User: The target is NuoE, a subunit of NADH-quinone oxidoreductase, or possibly one domain of it.

Its sequence is: MELDKVDEIIDGYVGEEGILIQLLLDIQSELNWIPKEALERISERLKIPVSQIYRIASFYKAMSLTPRGKHIINVCLGTACHVRGGQRIMDRAKELLGIKEGETTPDMKFTLERVNCLGCCALGPVVVVDGEYHGKVAPAKVEKTLKSYD

The starting minibinder, 91 residues long, is: GMSYKERILEAYNEVGKEVEKKLEKQGKGKVSAEELAFLMTKEIKKRLKDDKKFYKLMFFMVNAAAENIPSDEVTLEEFMNHLMEDAKIFL

Backbone model:
Amino acid sequence: MELDKVDEIIDGYVGEEGILIQLLLDIQSELNWIPKEALERISERLKIPVSQIYRIASFYKAMSLTPRGKHIINVCLGTACHVRGGQRIMDRAKELLGIKEGETTPDMKFTLERVNCLGCCALGPVVVVDGEYHGKVAPAKVEKTLKSYD
Amino acid sequence: GMSYKERILEAYNEVGKEVEKKLEKQGKGKVSAEELAFLMTKEIKKRLKDDKKFYKLMFFMVNAAAENIPSDEVTLEEFMNHLMEDAKIFL
């Protein structure tokens, strides 16, 4: 666990209100998940009960309190992307990775997640890997897309 | 001044009014929560071009609200009630 990076992120929020969601999302972006030690460090630094921090982190499906893969794959299954074949993209990803939606490959390389709206329906179907957007992905291109990530 | 929480709630209210105008123009009373989230996201982007922290948080909460509403037939009022309550609880 890199508490130095956690502390650096916390430093950016000291003295501000209504910041727990953003703080937790920033930590997850840096570490791929939210370790228990990070929750405890926030509690220590910002004088917020750990139960309050845990309540937020456990409420949101987009926040993970368990380790995730090296690469995070988000497949858009919102209405617009669904019409453009987003489910076929998800099905292909499941097949290639041998896992279900919300799961992580045994080698800890990929975590496969769905997302409902990315705000970019003109690009659909959309797959996002580590924040990198791949628009107009056809099922035949999924394997090539994923293999570009080591 | 206005607190961070109050700014977010006010921004959601302003965005909601613009989405309401679009839905009325289209003659739509109920749509999917995902469509409402999409419309709100577009409006949020227009209003918060250079305020990345604000935009990311608002985008996150709008989509989380849509995921928690398992209906294809939702009024904007119903969607906004869920969104605003989440913001009041967690911000």
């Amino acid at each position: 666990m890199e508490l130095d990076k956690v502390d650096e992120i916390i430093d950016g929020y000291v003295g501000e209100e209504g910041i727990l969601i953003q703080l937790l999302l920033d930590i997850q972006s840096e570490l791929n998940w939210i370790p228990k030690e990070a929750l405890e460090r926030i509690s220590e630094r910002l004088k917020i009960p750990v139960s309050q921090i845990y309540r937020i982190a456990s409420f949101y499906k987009a926040m993970s309190l368990t380790p995730r893969g090296k690469h995070i794959i988000n497949v858009c299954l919102g209405t617009a992307c669904h019409v453009r074949g987003g489910q076929r993209i998800m099905d292909r990803a499941k097949e290639l990775l041998g896992i279900k939606e919300g799961e992580t490959t045994p080698d800890m390389k990929f975590t496969l997640e769905r997302v409902n709206c990315l705000g970019c329906c003109a690009l659909g179907p959309v797959v996002v890997v580590d924040g990198e957007y791949h628009g107009k992905v056809a099922p035949a291109k999924v394997e090539k897309t994923l293999k570009s990530y080591d | 001044g206005m607190s961070y929480k109050e700014r977010i709630l006010e921004a959601y209210n302003e965005v909601g009014k613009e989405v309401e105008k679009k839905l009325e123009k289209q003659g739509k009373g109920k749509v999917s929560a995902e469509e409402l989230a999409f419309l709100m996201t577009k409006e949020i982007k227009k209003r918060l071009k250079d305020d990345k922290k604000f935009y990311k948080l608002m985008f996150f909460m709008v989509n989380a609200a849509a995921e928690n509403i398992p209906s294809d037939e939702v009024t904007l009022e119903e969607f906004m009630n869920h969104l605003m309550e989440d913001a009041k609880i967690f911000l």

What is the site like?

Model: It combines a helical face, including target Ile21, Gln22, Leu25, Asp26, Ile56 and Phe59, with loops around Tyr60, Thr79 and Cys117. All structures and outcomes here are computed rather than measured.

User: What does D86F do?

Model: Binder Asp86, on helix 4, grazes target Phe59. The design ranks far lower than the start. It has no reliable pose, so contacts cannot explain the drop.

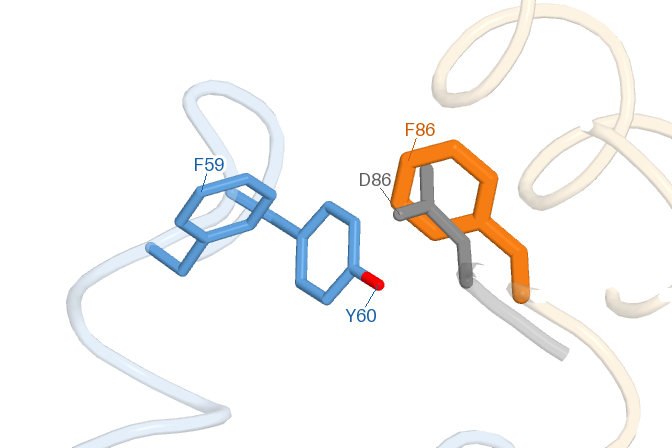
D86F beside target Phe59 and Tyr60, with the old side chain gray, the new one orange and target residues blue. The close-ups each come from a single predicted structure, whose polar contacts are dashed; the text follows the consensus of the predictions, so the two can differ.

User: And K45F+A64E+I89L?

Model: Binder Lys45, on helix 2, hydrogen-bonds to the target's Gly119 backbone; Ala64, on helix 3, meets target Tyr60; Ile89, on helix 4, has no lasting contact. Predicted affinity is lower than the start's. Phe45 lies against target Leu118 and Gly119, Glu64 bonds to the target's Lys61 and Ala62 backbone, and Leu89 skims target Arg55. Losing the lysine's bond or partly burying a charge may outweigh these gains.

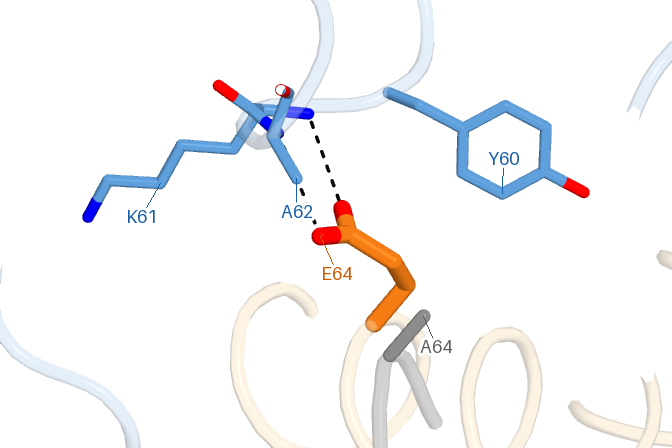
A64E with target Tyr60, Lys61 and Ala62.

User: What about F38N+K45Q+L57E?

Model: Besides Lys45's backbone bond, this involves helix 2's Phe38, against target Cys117 and Cys121, and helix 3's Leu57, against target Ile21 and Gln22. It ranks far below the start, with no dependable placement. Making two hydrophobic contacts polar is a plausible cause.

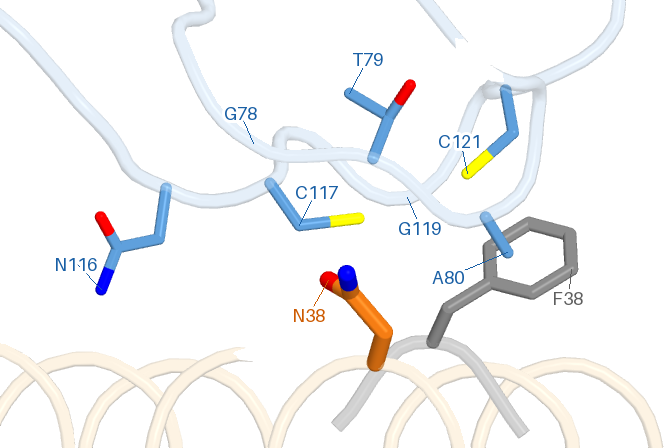
F38N with target Thr79, Cys117 and Cys121.

User: How does K45L+L57A+L91F fare?

Model: Binder Lys45 and Leu57 change again, along with terminal Leu91, which brushes target Gly18 and Ile21. Predicted affinity is far lower than the start's, and the pose is uncertain. Leucine cannot supply lysine's hydrogen bond and alanine fills less space, though no single swap can be blamed.

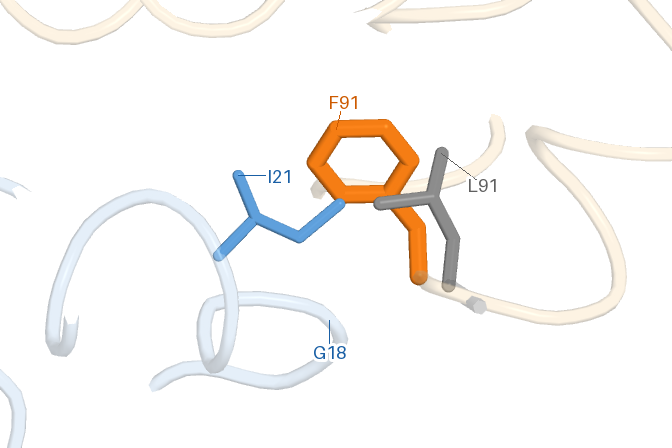
L91F near target Gly18 and Ile21.

User: And Y4F+F59W+F60M?

Model: Binder Tyr4, on helix 1, hydrogen-bonds to target Gln22. On helix 3, Phe59 touches target Leu118, and Phe60 nestles among target Ile21, Leu25, Tyr60, Ala62 and Met63. The design ranks lower than the start. Trp59 gains a bond to the target's Cys117 backbone, but Met60 misses target Met63, and Phe4 trades target Gln22 for Gly18. The missing tyrosine hydroxyl may contribute.

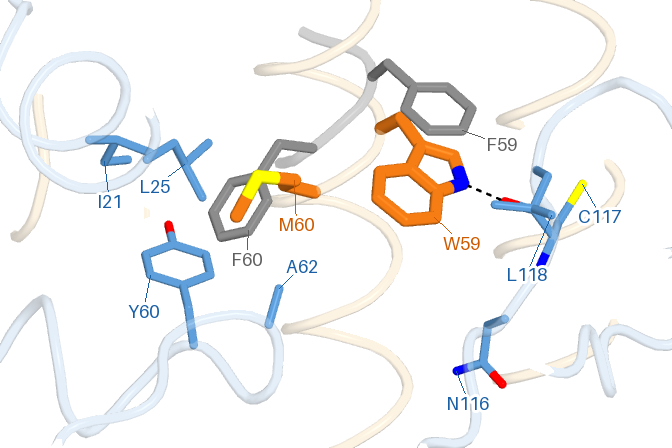
F60M and F59W with target Ile21, Leu25, Tyr60, Cys117 and Leu118.

User: What about F90M?

Model: Binder Phe90, on helix 4, rests on target Ile56, Phe59 and Tyr60. The design ranks about level with the start, which remains the running best. Methionine reaches the same residues, suggesting that a flexible hydrophobic chain can stand in for the ring.

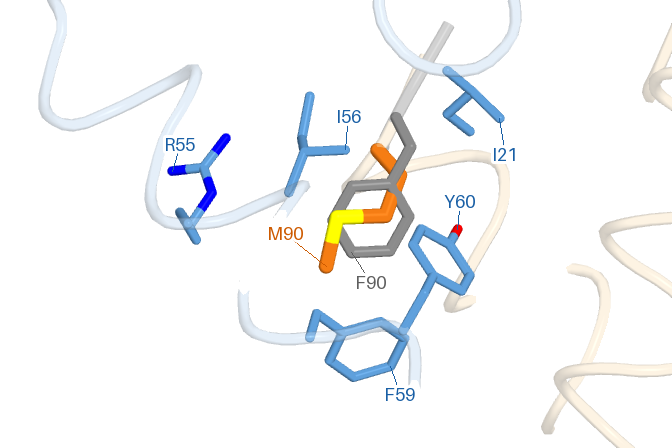
F90M with target Ile56, Phe59 and Tyr60.

User: And F59K?

Model: The binder's Phe59 leans on target Leu118. Predicted affinity is higher, making this the running best. Lys59 has no lasting target contact, and the binder loses others, including Lys45's backbone bond, so contacts don't explain the gain. Lysine may simply suit a partly exposed position.

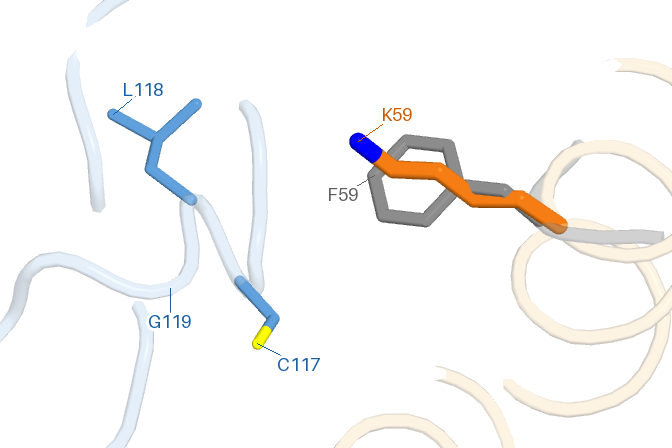
F59K near target Cys117, Leu118 and Gly119.

User: With Lys59 kept, what does E34T+F90Y+L91Q do?

Model: Binder Glu34, on helix 2, hydrogen-bonds to target Thr79 and touches Gly78. Phe90 covers target Arg55, Ile56, Phe59 and Tyr60, while Leu91 brushes target Gly18 and Ile21. The design ranks far lower than the running best. The binder shifts: Thr34 meets target Leu118 and Gly119, Tyr90 leaves target Arg55 and Ile56 for Ile21, and Gln91 bonds to the target's Gly18 backbone. The altered placement probably fits less well.

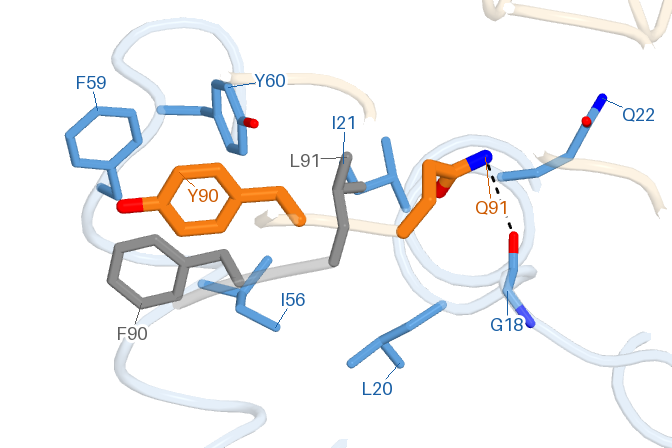
F90Y and L91Q with target Gly18, Ile21, Phe59 and Tyr60.

User: And E34R+L57I+F90Y?

Model: Binder Glu34 and Phe90 start from those same contacts, and Leu57 from target Ile21 and Gln22. This combination is expected to reduce affinity. Ile57 keeps its partners, Arg34 moves to target Cys117, and Tyr90 loses target Arg55. Both Tyr90 designs fall, but both also change position 34, so either position could be responsible.

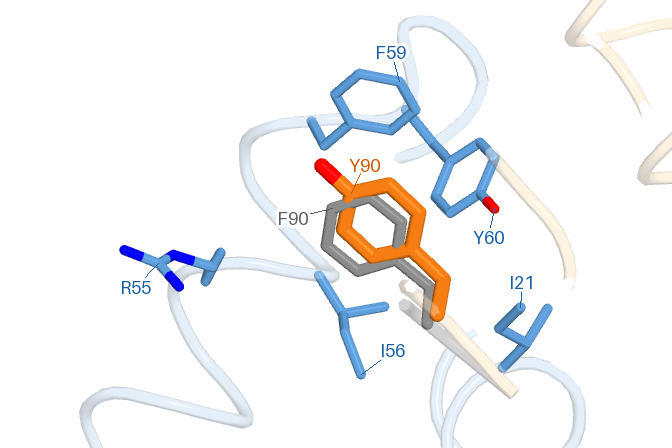
F90Y with target Arg55, Ile56, Phe59 and Tyr60.

User: What about T41I+E85K+F90H?

Model: Binder Thr41, on helix 2, and Glu85, on helix 4, lack persistent contacts, while Phe90 covers its usual patch. Predicted affinity is about unchanged. Ile41 grazes target Cys117, Lys85 stays free, and His90 loses target Arg55 but hydrogen-bonds to Tyr60. That bond may compensate for a smaller, more polar ring.

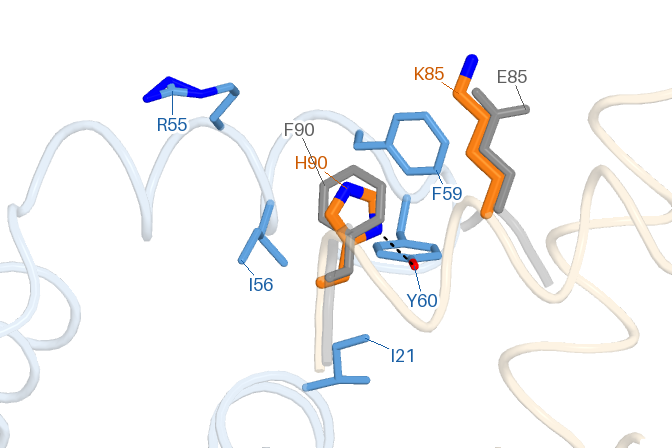
F90H and E85K with target Ile56, Phe59 and Tyr60.

User: And E67M?

Model: Binder Glu67, on helix 3, lightly contacts target Lys61. The swap ranks lower than the running best. Methionine only skims target Lys61 and Asn116, probably giving up a charge attraction for little packing.

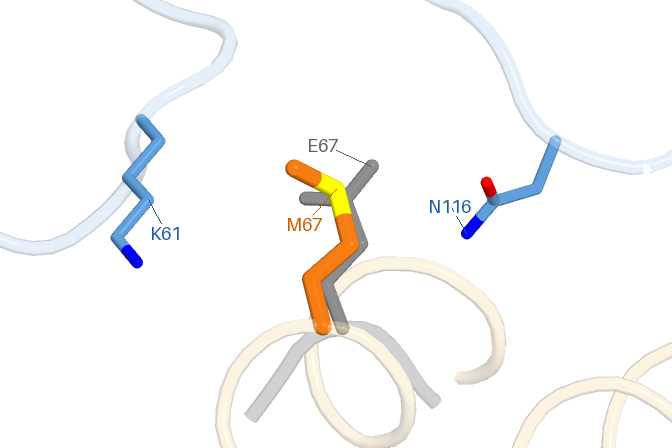
E67M near target Lys61 and Asn116.

User: What does K56L do?

Model: Binder Lys56, on helix 3, has no regular target partner. The ranking hardly moves, and F59K alone stays the running best. Leucine finds no partner either, which likely explains the tie.

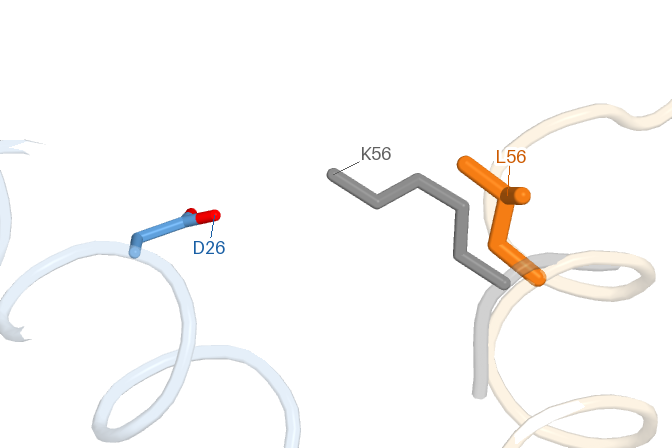
K56L near target Asp26.

User: And F38H+K56R+A64G?

Model: Here binder Phe38 touches target Cys117 and Gly119, Lys56 is free, and Ala64 meets target Tyr60. The design ranks higher and becomes the running best. Arg56 forms a salt bridge with target Asp26, hydrogen-bonds to Gln22 and lies along Leu25. His38 contacts target Cys117 and Cys121, Gly64 scarcely reaches target Tyr60, and binder Lys45 regains its backbone bond. Arginine's reach and multiple hydrogen-bond donors may help, but its effect is not isolated.

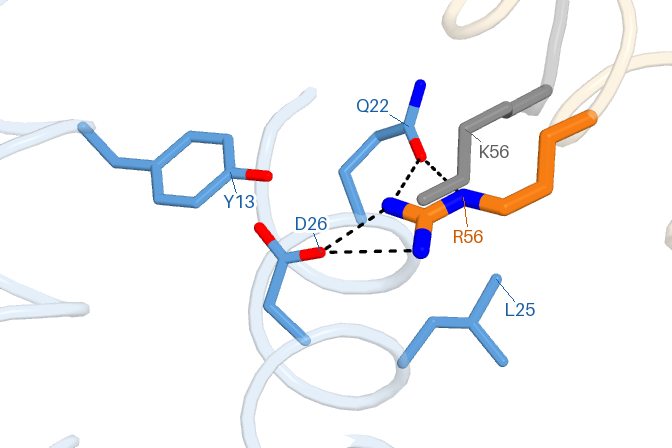
K56R with target Gln22, Leu25 and Asp26.

User: Building on that, what about F54V+Y55F+L91M?

Model: All three binder residues make glancing contacts: helix 3's Phe54 and Tyr55 with target Gln22 and Leu118 respectively, and Leu91 with target Gly18 and Ile21. Predicted affinity stays about the same, so the swaps are not kept. Val54 and Phe55 hold no contact and Met91 brushes target Gly18, suggesting these side chains contribute little here.

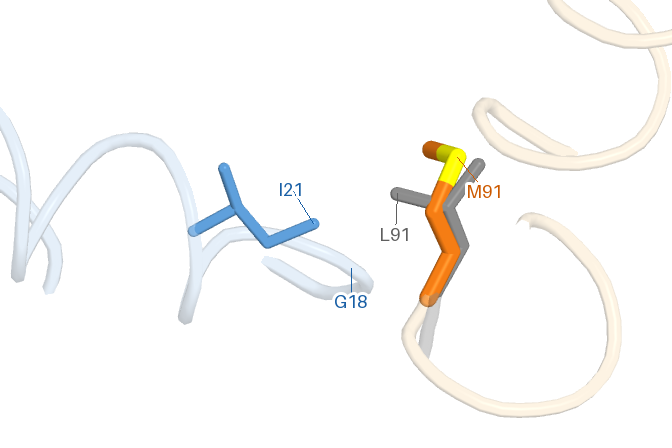
L91M near target Gly18 and Ile21.

User: And E34D+T41I+F60V?

Model: Binder Glu34 now touches target Gly78 and Asn116 and bonds to the Thr79 backbone. Thr41 meets target Cys117, and Phe60 fills the patch around target Leu25 and Tyr60. These swaps are expected to enhance affinity, giving a new running best. Asp34 keeps only faint contacts, Ile41 stays on target Cys117, and Val60 retains target Leu25, Tyr60 and Ala62. Binder Lys53 gains a salt bridge to target Asp26, and binder Asn63 a bond to the target's Cys117 backbone. Smaller side chains may let helix 3 settle into these polar contacts.

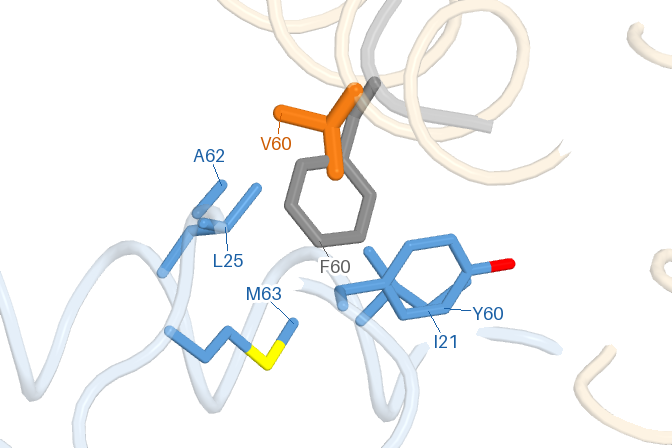
F60V with target Ile21, Leu25, Tyr60, Ala62 and Met63.

User: From there, what does D34L+F54L+E67K do?

Model: Binder Asp34 skims target Thr79, Arg114 and Asn116, Phe54 grazes target Gln22, and Glu67 lies against target Lys61. The design ranks lower. Leu34 rests on target Asn116 and Leu54 changes little, but Lys67 only brushes target Phe59 and Lys61, and binder Asn63 loses its bond. Repulsion from target Lys61 is plausible, consistent with E67M.

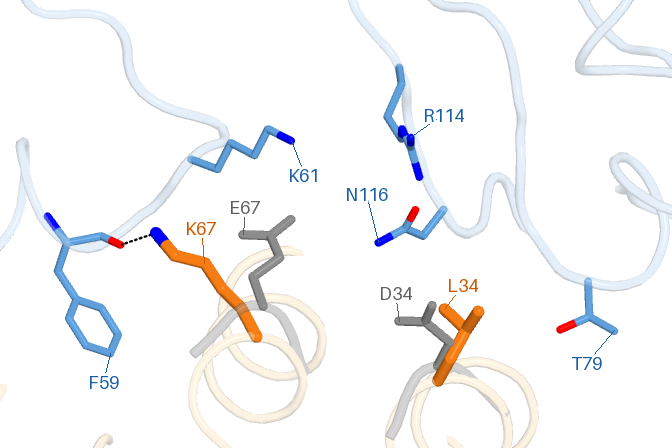
D34L and E67K with target Lys61, Thr79 and Asn116.

User: And I41H+R56Y+N63F?

Model: Binder Ile41 and Asn63 engage target Cys117, while Arg56 holds target Gln22, Leu25 and Asp26. Predicted affinity is lower than the running best's. His41 and Phe63 still touch the target's Cys117 loop, but Phe63 cannot make asparagine's bond, and Tyr56 keeps only target Leu25. Ring packing seems a poor replacement for those polar links.

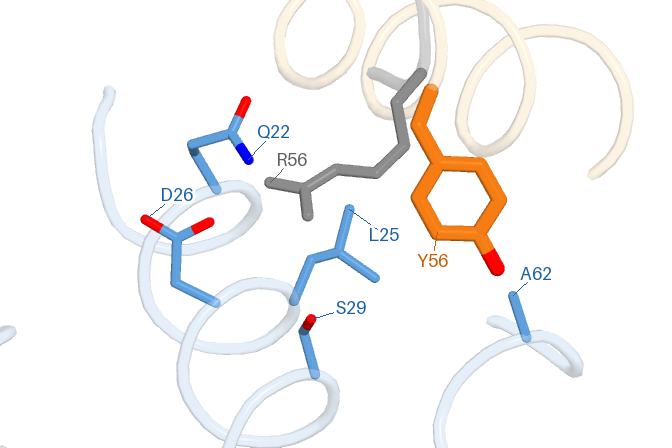
R56Y with target Gln22, Leu25 and Asp26.

User: Which design is best overall?

Model: It carries E34D+F38H+T41I+K56R+F59K+F60V+A64G and ranks far higher than the start, with a confidently predicted interface.

Its sequence is: GMSYKERILEAYNEVGKEVEKKLEKQGKGKVSADELAHLMIKEIKKRLKDDKKFYRLMKVMVNGAAENIPSDEVTLEEFMNHLMEDAKIFL

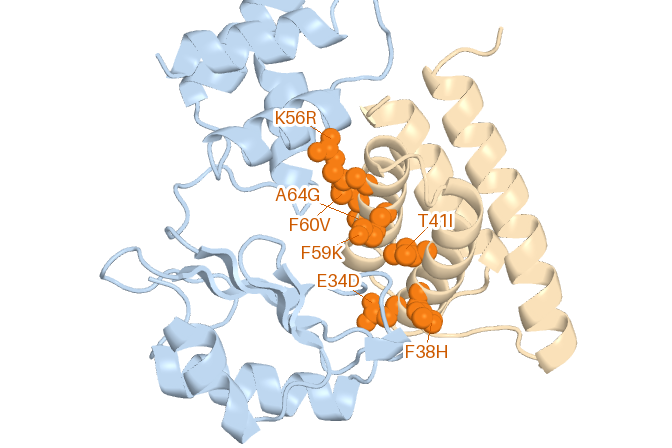
The final complex, with the target pale blue, the binder pale orange and side chains that differ from the start as orange spheres.

User: What does this target want from a binder?

Model: The predictions favor a hydrophobic center: binder Leu57 and Met61 against target Ile21, Val60 against target Leu25, Tyr60 and Ala62, and Phe90 against target Ile56, Phe59 and Tyr60. Position 60 need not be large, and position 90 tolerates methionine.

Around that center, they favor binder Arg56 and Lys53 facing target Asp26, Tyr4 bonding to target Gln22, and acidic Glu67 beside target Lys61. At the target's cysteine-rich loop, binder His38 and Ile41 supply packing, while Lys45 and Asn63 hydrogen-bond to the backbone. Lysine is preferred to phenylalanine at binder position 59.

They argue against phenylalanine in place of binder Asp86 and against losing the acid at 67. Less certainly, because the swaps come in groups, they disfavor a tiny or charged residue at 57, tyrosine at 90, and trading the polar links at 4, 45, 56 and 63 for hydrophobic packing.